Residue by residue: a nanobody against a bacterial DUF559 domain-containing protein

The target is a DUF559 domain-containing protein from bacteria, and the binder is a nanobody, numbered here sequentially along its chain.

Target sequence: MTKNKIIPYKPYLKELARELRKNSTIAKVLLWEQIKARRLGFQFHRQVPMDNYIVDFYCHELMLAIEVDGSTHDDEEAVQLDLKRQQKLGNYGVKFLRFEDVDIKNNVENVVKYIEEYIREIE
Starting nanobody, the first lead: QVQLVESGGALVQPGGSLRLSCAASGFTFRLAILRWYRQAPGKEREWVAGMFSFDNSASYEDSVKGRFTISRDDARNTVYLQMNSLKPEDTAVYYCNVQPDFDYWGQGTQVTVSS

Here is the predicted structure of the unmutated complex.
């Protein structure tokens, strides 16, 4: 299959991803309602296992990950781990968009417009 | 590359006003999310305000709503934060940030509100 690159992941992440889908934050629910069912013309999936990690939203066709972060950037160690995660997944060719949860809770329509404009630039 | 330079921080009395500026270069405002953060001594950096550049829609952290206004000037490629009715708890170093890259931070500008 040459259409979509398959990124390996640890099998146990399937169960964890299922739990995360059941317990989504309000911001993730709001964004999902806007991008599910190919609403942007591309298929996104929620809580997608990749390597040792789970990505909040992912489109295989675009190799585009969308992450929703909390409104605080607390711990420098947590920031470094997050940068390593993004770097490692980027080595597979994954592109990232990162939004603050407050951007979504206050302005989800504008977040969607941003994503649409970004997709036009990369396709 | 993206460069961000904050300015306008000062010492002010409670109830005073300041306007912070963030001069940006190396990106287009058409597809950007513009943000202000602040970091008080001994605290973690926190989001204060944001704006989507394509339609100027803005949002604010609850404690600053009605007092702070984010705006921009496309001709000068500059983002502003108008801060009114300043309180001692607004004392912090203020940073601007521009997506698509969270790693772009300026040196910040110090705002001190004396009690």
């Amino acid at each position: 299959m040459t259409k979509n690159k398959i990124i390996p992941y640890k099998p146990y992440l399937k169960e964890l991803a299922r739990e995360l889908r059941k317990n989504s934050t309000i911001a993730k629910v709001l964004l999902w309602e806007q991008i599910k069912a190919r609403r942007l013309g591309f298929q996104f999936h929620r809580q997608v296992p990749m390597d040792n990690y789970i990505v909040d939203f992912y489109c295989h066709e675009l190799m585009l990950a969308i992450e929703v972060d909390g409104s605080t950037h607390d711990d420098e160690e947590a920031v470094q781990l997050d940068l390593k995660r993004q770097q490692k997944l980027g080595n597979y060719g994954v592109k990232f968009l990162r939004f603050e949860d407050v951007d979504i809770k206050n302005n989800v329509e504008n977040v969607v417009k941003y994503i649409e404009e970004y997709i036009r630039e990369i396709e | 590359q993206v460069q961000l330079v904050e300015s306008g921080g000062a010492l002010v009395q409670p109830g005073g006003s300041l306007r912070l500026s963030c001069a940006a270069s190396g990106f287009t405002f058409r597809l950007a999310i513009l943000r202000w953060y602040r970091q008080a001594p001994g605290k973690e950096r926190e989001w204060v305000a944001g704006m989507f550049s394509f339609d100027n829609s803005a949002s604010y952290e609850d404690s600053v709503k009605g007092r702070f206004t984010i705006s921009r000037d496309d001709a000068r490629n500059t983002v502003y934060l108008q801060m009114n009715s300043l309180k001692p708890e607004d004392t912090a170093v203020y940073y601007c940030n521009v997506q698509p890259d969270f790693d772009y931070w300026g040196q910040g500008t110090q705002v001190t509100v004396s009690s």

The structures, contacts and effects on binding described here are all a prediction model's presumably reasonable guesses; none was measured.

The first variant carried two substitutions, arginine 35 to serine in CDR1 and aspartate 55 to threonine in CDR2. Arg35 had formed a salt bridge with the target's Asp103, and Asp55 a hydrogen bond with its Asn110. The pair underperformed the starting design in silico. The model gave no reliable placement for the new side chains, but serine has no charge to offer Asp103, which may be part of the reason. The starting design remained the current lead.

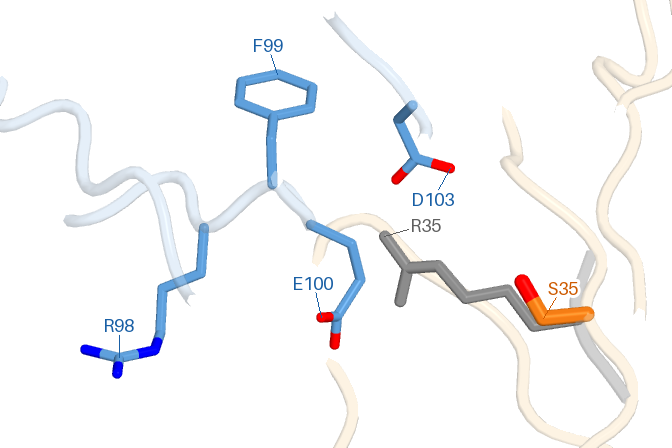
Close-up of arginine 35 to serine, old side chain gray and new one orange, laid onto the earlier design's pose near the target's Arg98, Phe99, Glu100 and Asp103 in blue. Throughout, dashed lines are the polar contacts of just the one model drawn; the text follows the consensus of the predictions, so the two can differ.

Next came arginine 30 to histidine, also in CDR1. The arginine had paired with Glu121 of the target. Predicted affinity was essentially unchanged, so the lead stayed as it was. His30 made no lasting contact with the target, which suggests that the lost salt bridge had been contributing little.

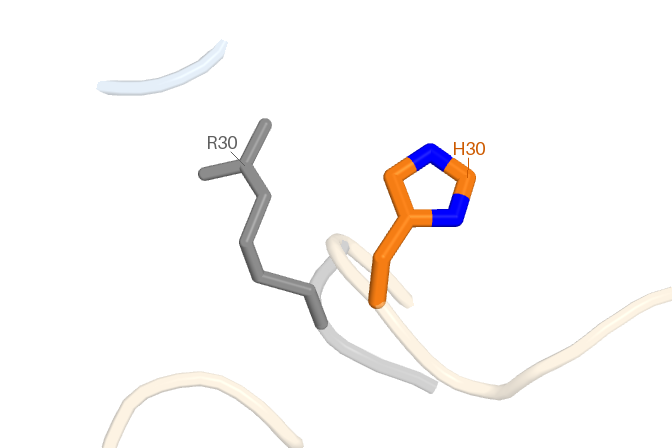
Close-up of arginine 30 to histidine, with the old binder laid onto the new pose and no target residue close enough to be drawn.

The third variant returned to CDR2 with aspartate 55 to asparagine, at the residue hydrogen-bonded to the target's Asn110. By the model, this was a better predicted binder, and it became the current lead. Asn55 kept the hydrogen bond to Asn110, while the binder's Ser57 gained one to Asn107. Asparagine is neutral but still polar, which probably let it preserve the contact. Some packing was lost elsewhere, so the contacts explain the gain only in part.

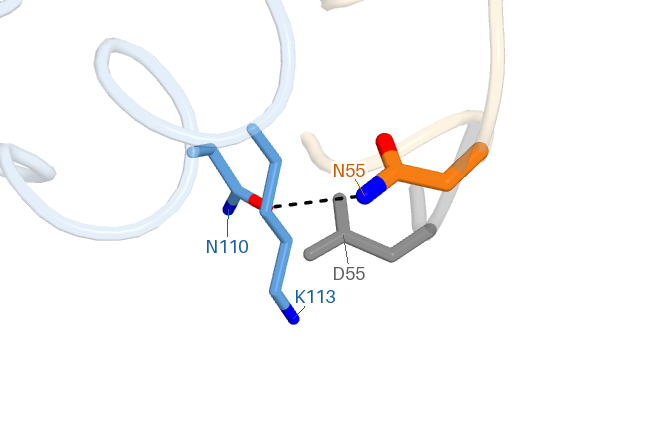
Close-up of aspartate 55 to asparagine, with the target's Asn110 and Lys113.

Phenylalanine 52 to histidine was tried next. In the current lead, this CDR2 ring lay against the target's Asn107, Asn110, Val111 and Tyr114. The variant was far inferior by the score, and the lead was kept. The model could not place His52 with confidence. A likely factor is that histidine is more polar and less suited to a partly greasy patch.

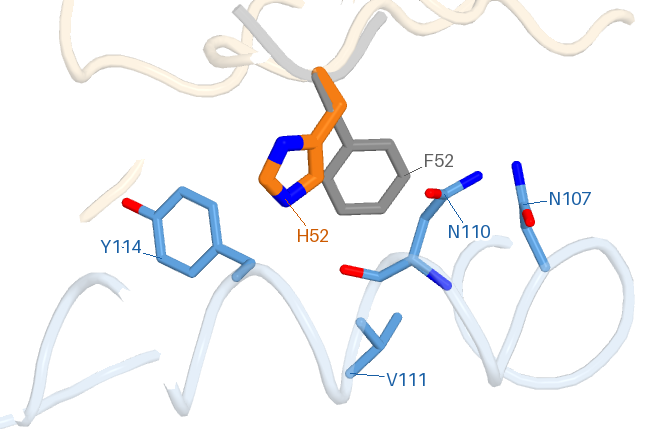
Close-up of phenylalanine 52 to histidine, laid onto the earlier design's pose, with the target's Asn107, Asn110, Val111 and Tyr114.

Two positions along, phenylalanine 54 was changed to tryptophan. The phenylalanine had nestled against Lys113 and Tyr114 of the target. Predicted affinity decreased sharply, and the substitution was dropped. No trustworthy pose emerged for Trp54. Since both side chains are aromatic, the larger size of tryptophan is the more plausible problem.

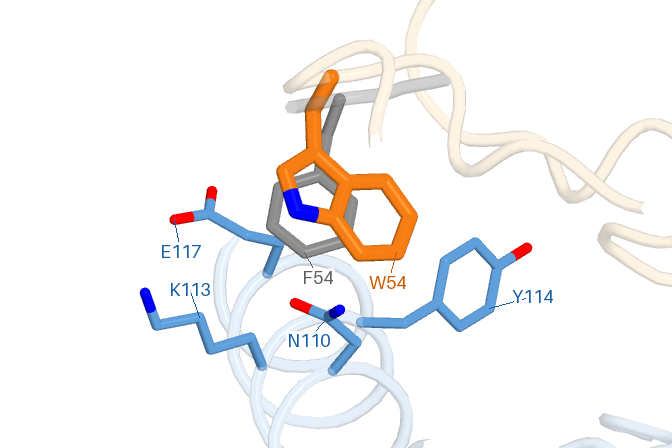
Close-up of phenylalanine 54 to tryptophan, with the target's Asn110, Lys113, Tyr114 and Glu117.

The sixth variant paired leucine 31 to histidine with arginine 35 to phenylalanine, both in CDR1. Leu31 had packed against Tyr114, Glu117 and Tyr118 while its backbone hydrogen-bonded to Tyr114; Arg35 had contacted Glu100 and bridged to Asp103. The double variant was much less likely to bind, by the model, and the lead stood. Neither new residue was placed reliably. Phenylalanine cannot replace arginine's charge opposite Asp103, though the result doesn't separate the two edits.

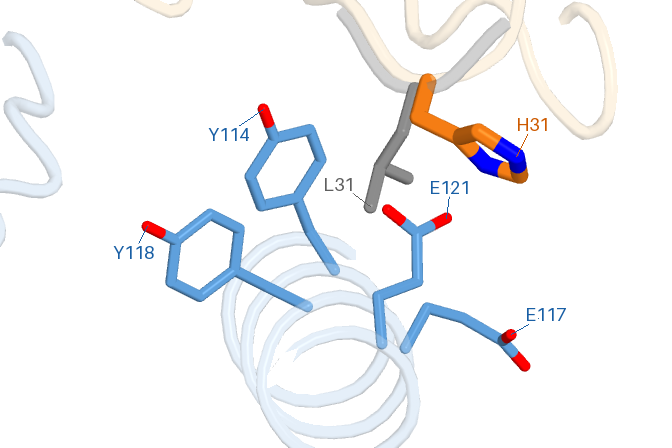
Close-up of leucine 31 to histidine, laid onto the earlier design's pose, with the target's Tyr114, Glu117, Tyr118 and Glu121.

In CDR3, aspartate 101 to tyrosine altered a residue with no lasting contact with the target. The variant scored level with the current lead and was not carried forward. Tyr101 made no steady contact either, which fits the flat result, although a few contacts made by other binder residues disappeared.

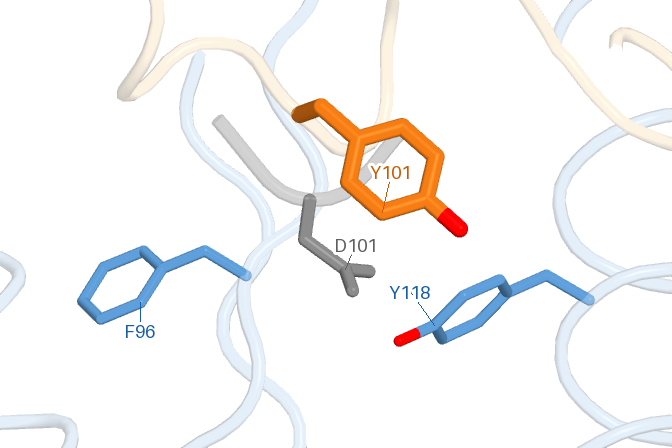
Close-up of aspartate 101 to tyrosine, with the target's Phe96 and Tyr118.

The eighth variant combined serine 57 to glycine and alanine 58 to threonine in CDR2 with proline 100 to aspartate in CDR3. Ser57 had hydrogen-bonded to Asn107 and Asn110, Ala58 had touched nothing steadily, and Pro100 had only grazed Tyr114. Together the three outperformed the lead in silico, and all were carried forward. Gly57 and Thr58 made only light contact, while the binder's Ser59 now packed against Asn106. Glycine has no side chain to hydrogen-bond, so those bonds were evidently dispensable in the model. Which edit helped is unresolved.

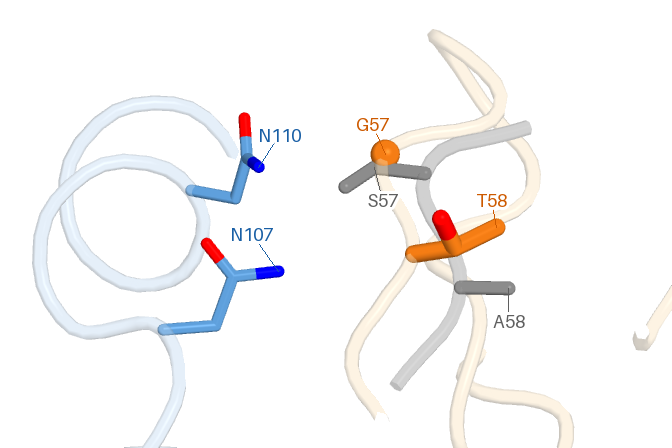
Close-up of serine 57 to glycine and alanine 58 to threonine, with the target's Asn107 and Asn110.

Another triple followed: arginine 30 to tyrosine, phenylalanine 54 to tryptophan and serine 59 to threonine. Arg30 had bridged to Glu121, Phe54 had lain against Lys113, Tyr114 and Glu117, and Ser59 had touched Asn106 and Asn107. This was a far poorer predicted binder than the lead, which was retained. None of the three new side chains settled convincingly. Tryptophan's bulk at position 54 is again a plausible contributor, but the edits cannot be separated.

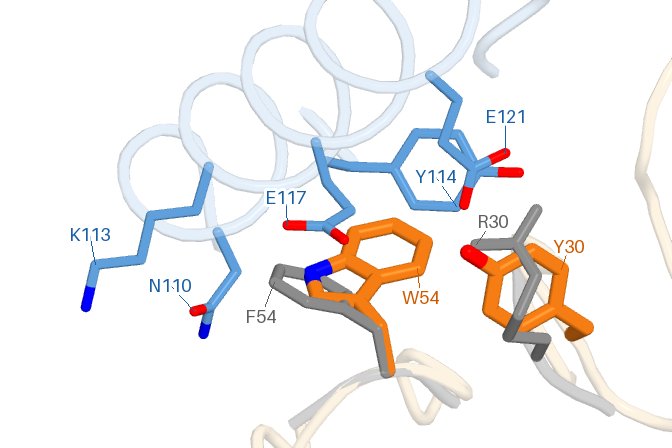
Close-up of phenylalanine 54 to tryptophan and arginine 30 to tyrosine, laid onto the earlier design's pose, with the target's Asn110, Lys113, Tyr114, Glu117 and Glu121.

The tenth variant put serine back at glycine 57 and added glutamine 99 to leucine and aspartate 103 to serine in CDR3. Gly57 had skimmed Asn107 and Asn110, Gln99 had hydrogen-bonded to the backbone of Arg98, and Asp103 had sat near the like-charged Glu100. Predicted affinity fell steeply, and none of the edits was kept. Ser57 regained its hydrogen bonds, whereas Leu99 packed against Arg98 and Phe99 without one. Leucine's inability to hydrogen-bond through its side chain may have hurt, but this combination cannot prove it.

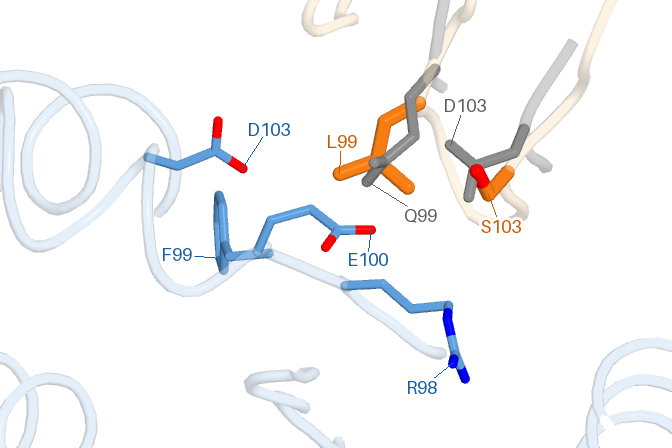
Close-up of glutamine 99 to leucine and aspartate 103 to serine, with the target's Arg98, Phe99, Glu100 and Asp103.

Asparagine 56 to glycine changed a CDR2 residue with no steady target contact. It was neither superior nor inferior by the score, and the lead did not change. Gly56 made no steady contact either, so a neutral result is unsurprising.

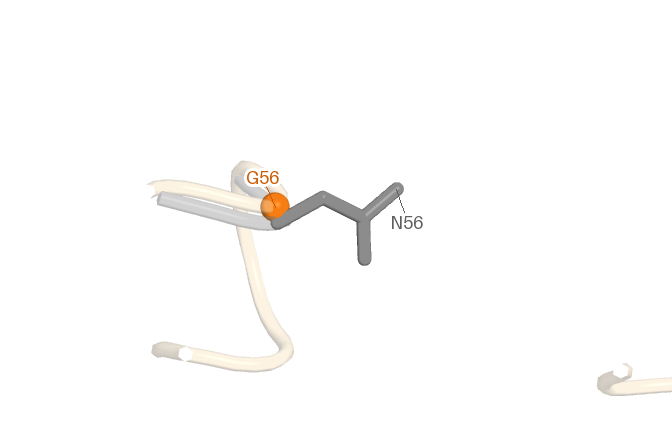
Close-up of asparagine 56 to glycine, with no target residue close enough to be drawn.

Phenylalanine 102 to arginine was then joined to aspartate 103 to serine, both in CDR3. Phe102 had no steady contact in this lead, and Asp103 still sat near the target's Glu100. The variant was more likely to bind, by the model, and both edits entered the lead. Arg102 lightly touched Leu83, while Ser103 made no steady contact. Removing a negative charge near Glu100 probably eased repulsion, though the arginine may have helped too.

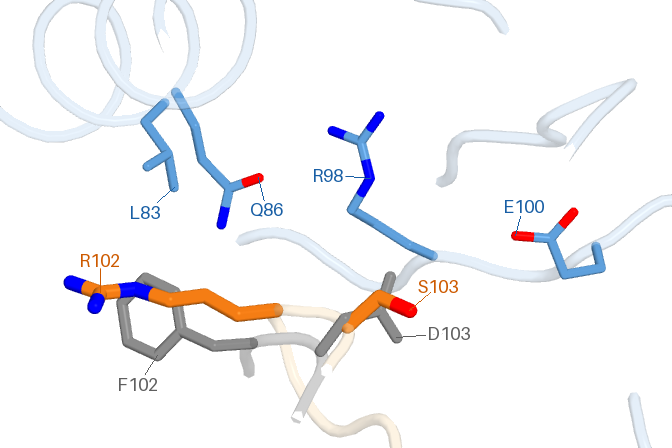
Close-up of aspartate 103 to serine and phenylalanine 102 to arginine, with the target's Leu83, Gln86, Arg98 and Glu100.

The next pair was leucine 31 to arginine and phenylalanine 52 to glutamine. Leu31 had covered Tyr114 and Tyr118, with its backbone hydrogen-bonded to Tyr114; Phe52 had reached Phe99, Asn107, Asn110, Val111 and Tyr114. The double variant badly underperformed in silico, leaving the lead in place. Neither replacement had a dependable pose. Both swaps put polar groups where greasy ones had been, a probable cause of the drop.

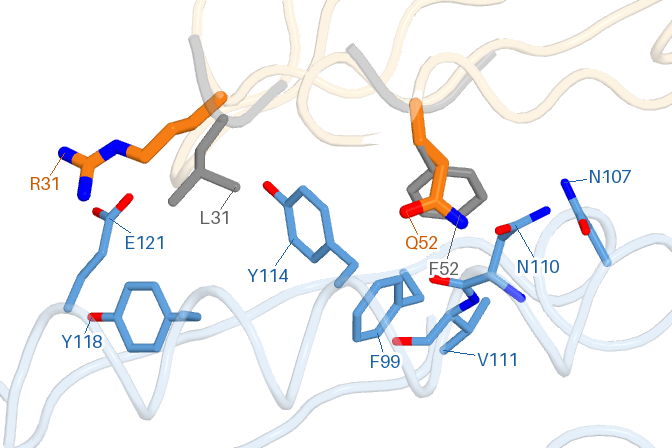
Close-up of phenylalanine 52 to glutamine and leucine 31 to arginine, laid onto the earlier design's pose, with the target's Phe99, Asn107, Asn110, Val111, Tyr114, Tyr118 and Glu121.

Asparagine 56 to glycine was tested again, now on the updated lead, where Asn56 still had no steady contact. Predicted affinity held level once more, and the edit was not adopted. Gly56 also stayed free of steady contacts.

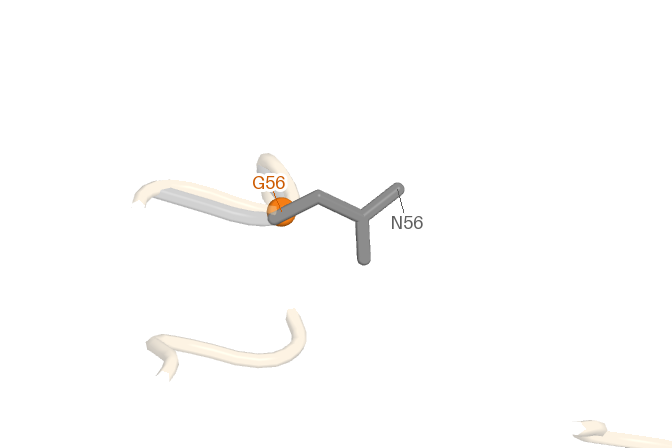
Close-up of asparagine 56 to glycine on the updated lead, with no target residue close enough to be drawn.

Arginine 35 to tyrosine came with aspartate 101 to threonine. Arg35 had touched Glu100 and bridged to Asp103, while the backbone of Asp101 had hydrogen-bonded to Gln86. The pair was a drastically poorer predicted binder, and the lead survived. Neither new residue was placed with confidence. Tyrosine lacks the positive charge to pair with Asp103, a likely part of the loss.

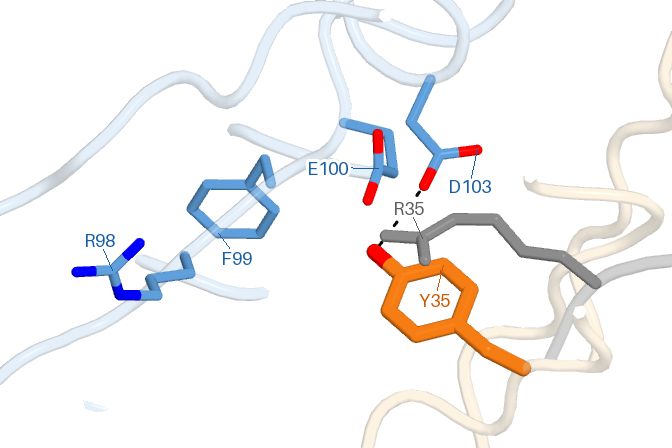
Close-up of arginine 35 to tyrosine, with the target's Arg98, Phe99, Glu100 and Asp103.

The sixteenth variant changed leucine 31 to phenylalanine and phenylalanine 52 to leucine. Leu31 had packed against Tyr114 and Tyr118, and Phe52 against Phe99, Asn107, Asn110, Val111 and Tyr114. It was far inferior by the score, so the lead held. Leu52 kept most of its contacts and Phe31 moved toward Glu117 and Glu121, but the whole pose shifted, and the salt bridges from Arg35 to Asp103 and from the binder's Arg45 to Asp74 were lost. Greasiness alone seems not to have been enough; side-chain size and shape probably mattered as well.

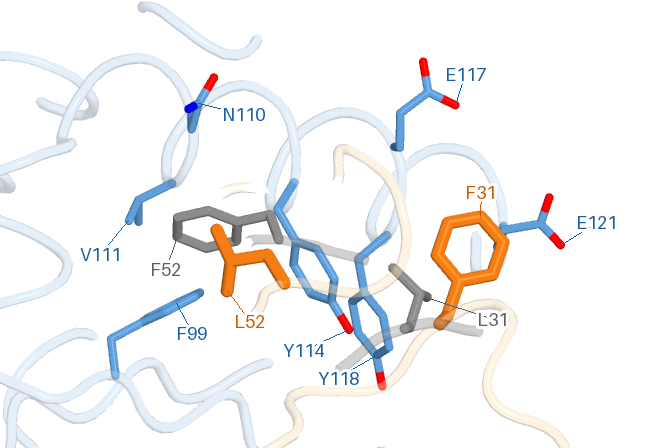
Close-up of phenylalanine 52 to leucine and leucine 31 to phenylalanine, with the target's Phe99, Asn110, Val111, Tyr114, Glu117, Tyr118 and Glu121.

Phenylalanine 52 to valine was paired with aspartate 101 to isoleucine. Phe52 had the same five target neighbors as before, and the backbone of Asp101 bonded to Gln86. Predicted affinity dropped heavily, and neither edit was kept. The model had no firm pose for either. Valine is much smaller than phenylalanine and would probably leave part of the patch uncovered.

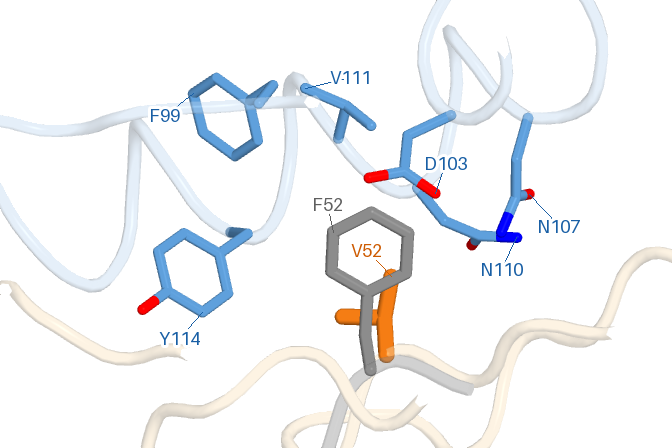
Close-up of phenylalanine 52 to valine, with the target's Phe99, Asp103, Asn107, Asn110, Val111 and Tyr114.

The last variant joined serine 53 to threonine and asparagine 56 to glycine in CDR2 with aspartate 100 to glycine in CDR3. None of the three old residues had a steady target contact. The variant was superior by the score, and all three edits were carried forward. The new residues made no steady contacts either, and Gln99 lost its hydrogen bond to the backbone of Arg98, so the contacts do not explain the gain. Glycine 56 had been neutral alone on two earlier leads, which hints that the benefit came from the other edits or the combination.

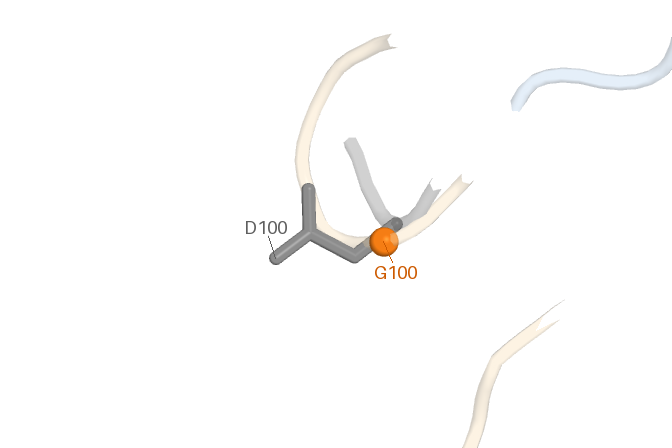
Close-up of aspartate 100 to glycine, with no target residue close enough to be drawn.

That final variant is the best design overall, and its predicted affinity is far above that of the starting nanobody.

Final design: QVQLVESGGALVQPGGSLRLSCAASGFTFRLAILRWYRQAPGKEREWVAGMFTFNGGTSYEDSVKGRFTISRDDARNTVYLQMNSLKPEDTAVYYCNVQGDRSYWGQGTQVTVSS

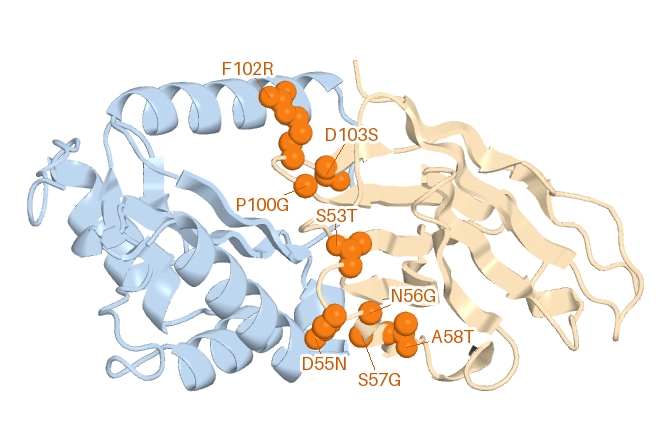
The whole final complex, target pale blue and binder pale orange, with the side chains that differ from the start shown as orange spheres.

What the predictions favor against this target is a greasy, well-fitted center flanked by matched charges. Position 52 calls for phenylalanine, set against Asn107, Asn110, Val111 and Tyr114: histidine alone failed badly, and glutamine, leucine and valine all sat in failing pairs. Position 54 also favors phenylalanine, beside Lys113, Tyr114 and Glu117, with tryptophan best avoided. Leucine suits position 31 against Tyr114 and Tyr118, though its replacements were never tested alone. Arginine looks right at position 35, facing Asp103 and Glu100; serine, phenylalanine and tyrosine all lost out there, each alongside another edit.

At position 55, neutral, polar asparagine is preferred for its hydrogen bond to Asn110. Near Glu100, a binder aspartate at 103 is probably best avoided, with serine a reasonable choice, and arginine at 102 is compatible with the improved designs. Not every contact earns its place: the salt bridge from Arg30 and the hydrogen bonds from Ser57 could go without a predicted penalty in the variants that lost them. Glycine is tolerated at 56. Leucine at 99 remains suspect rather than excluded, since it was tried only in a failing triple.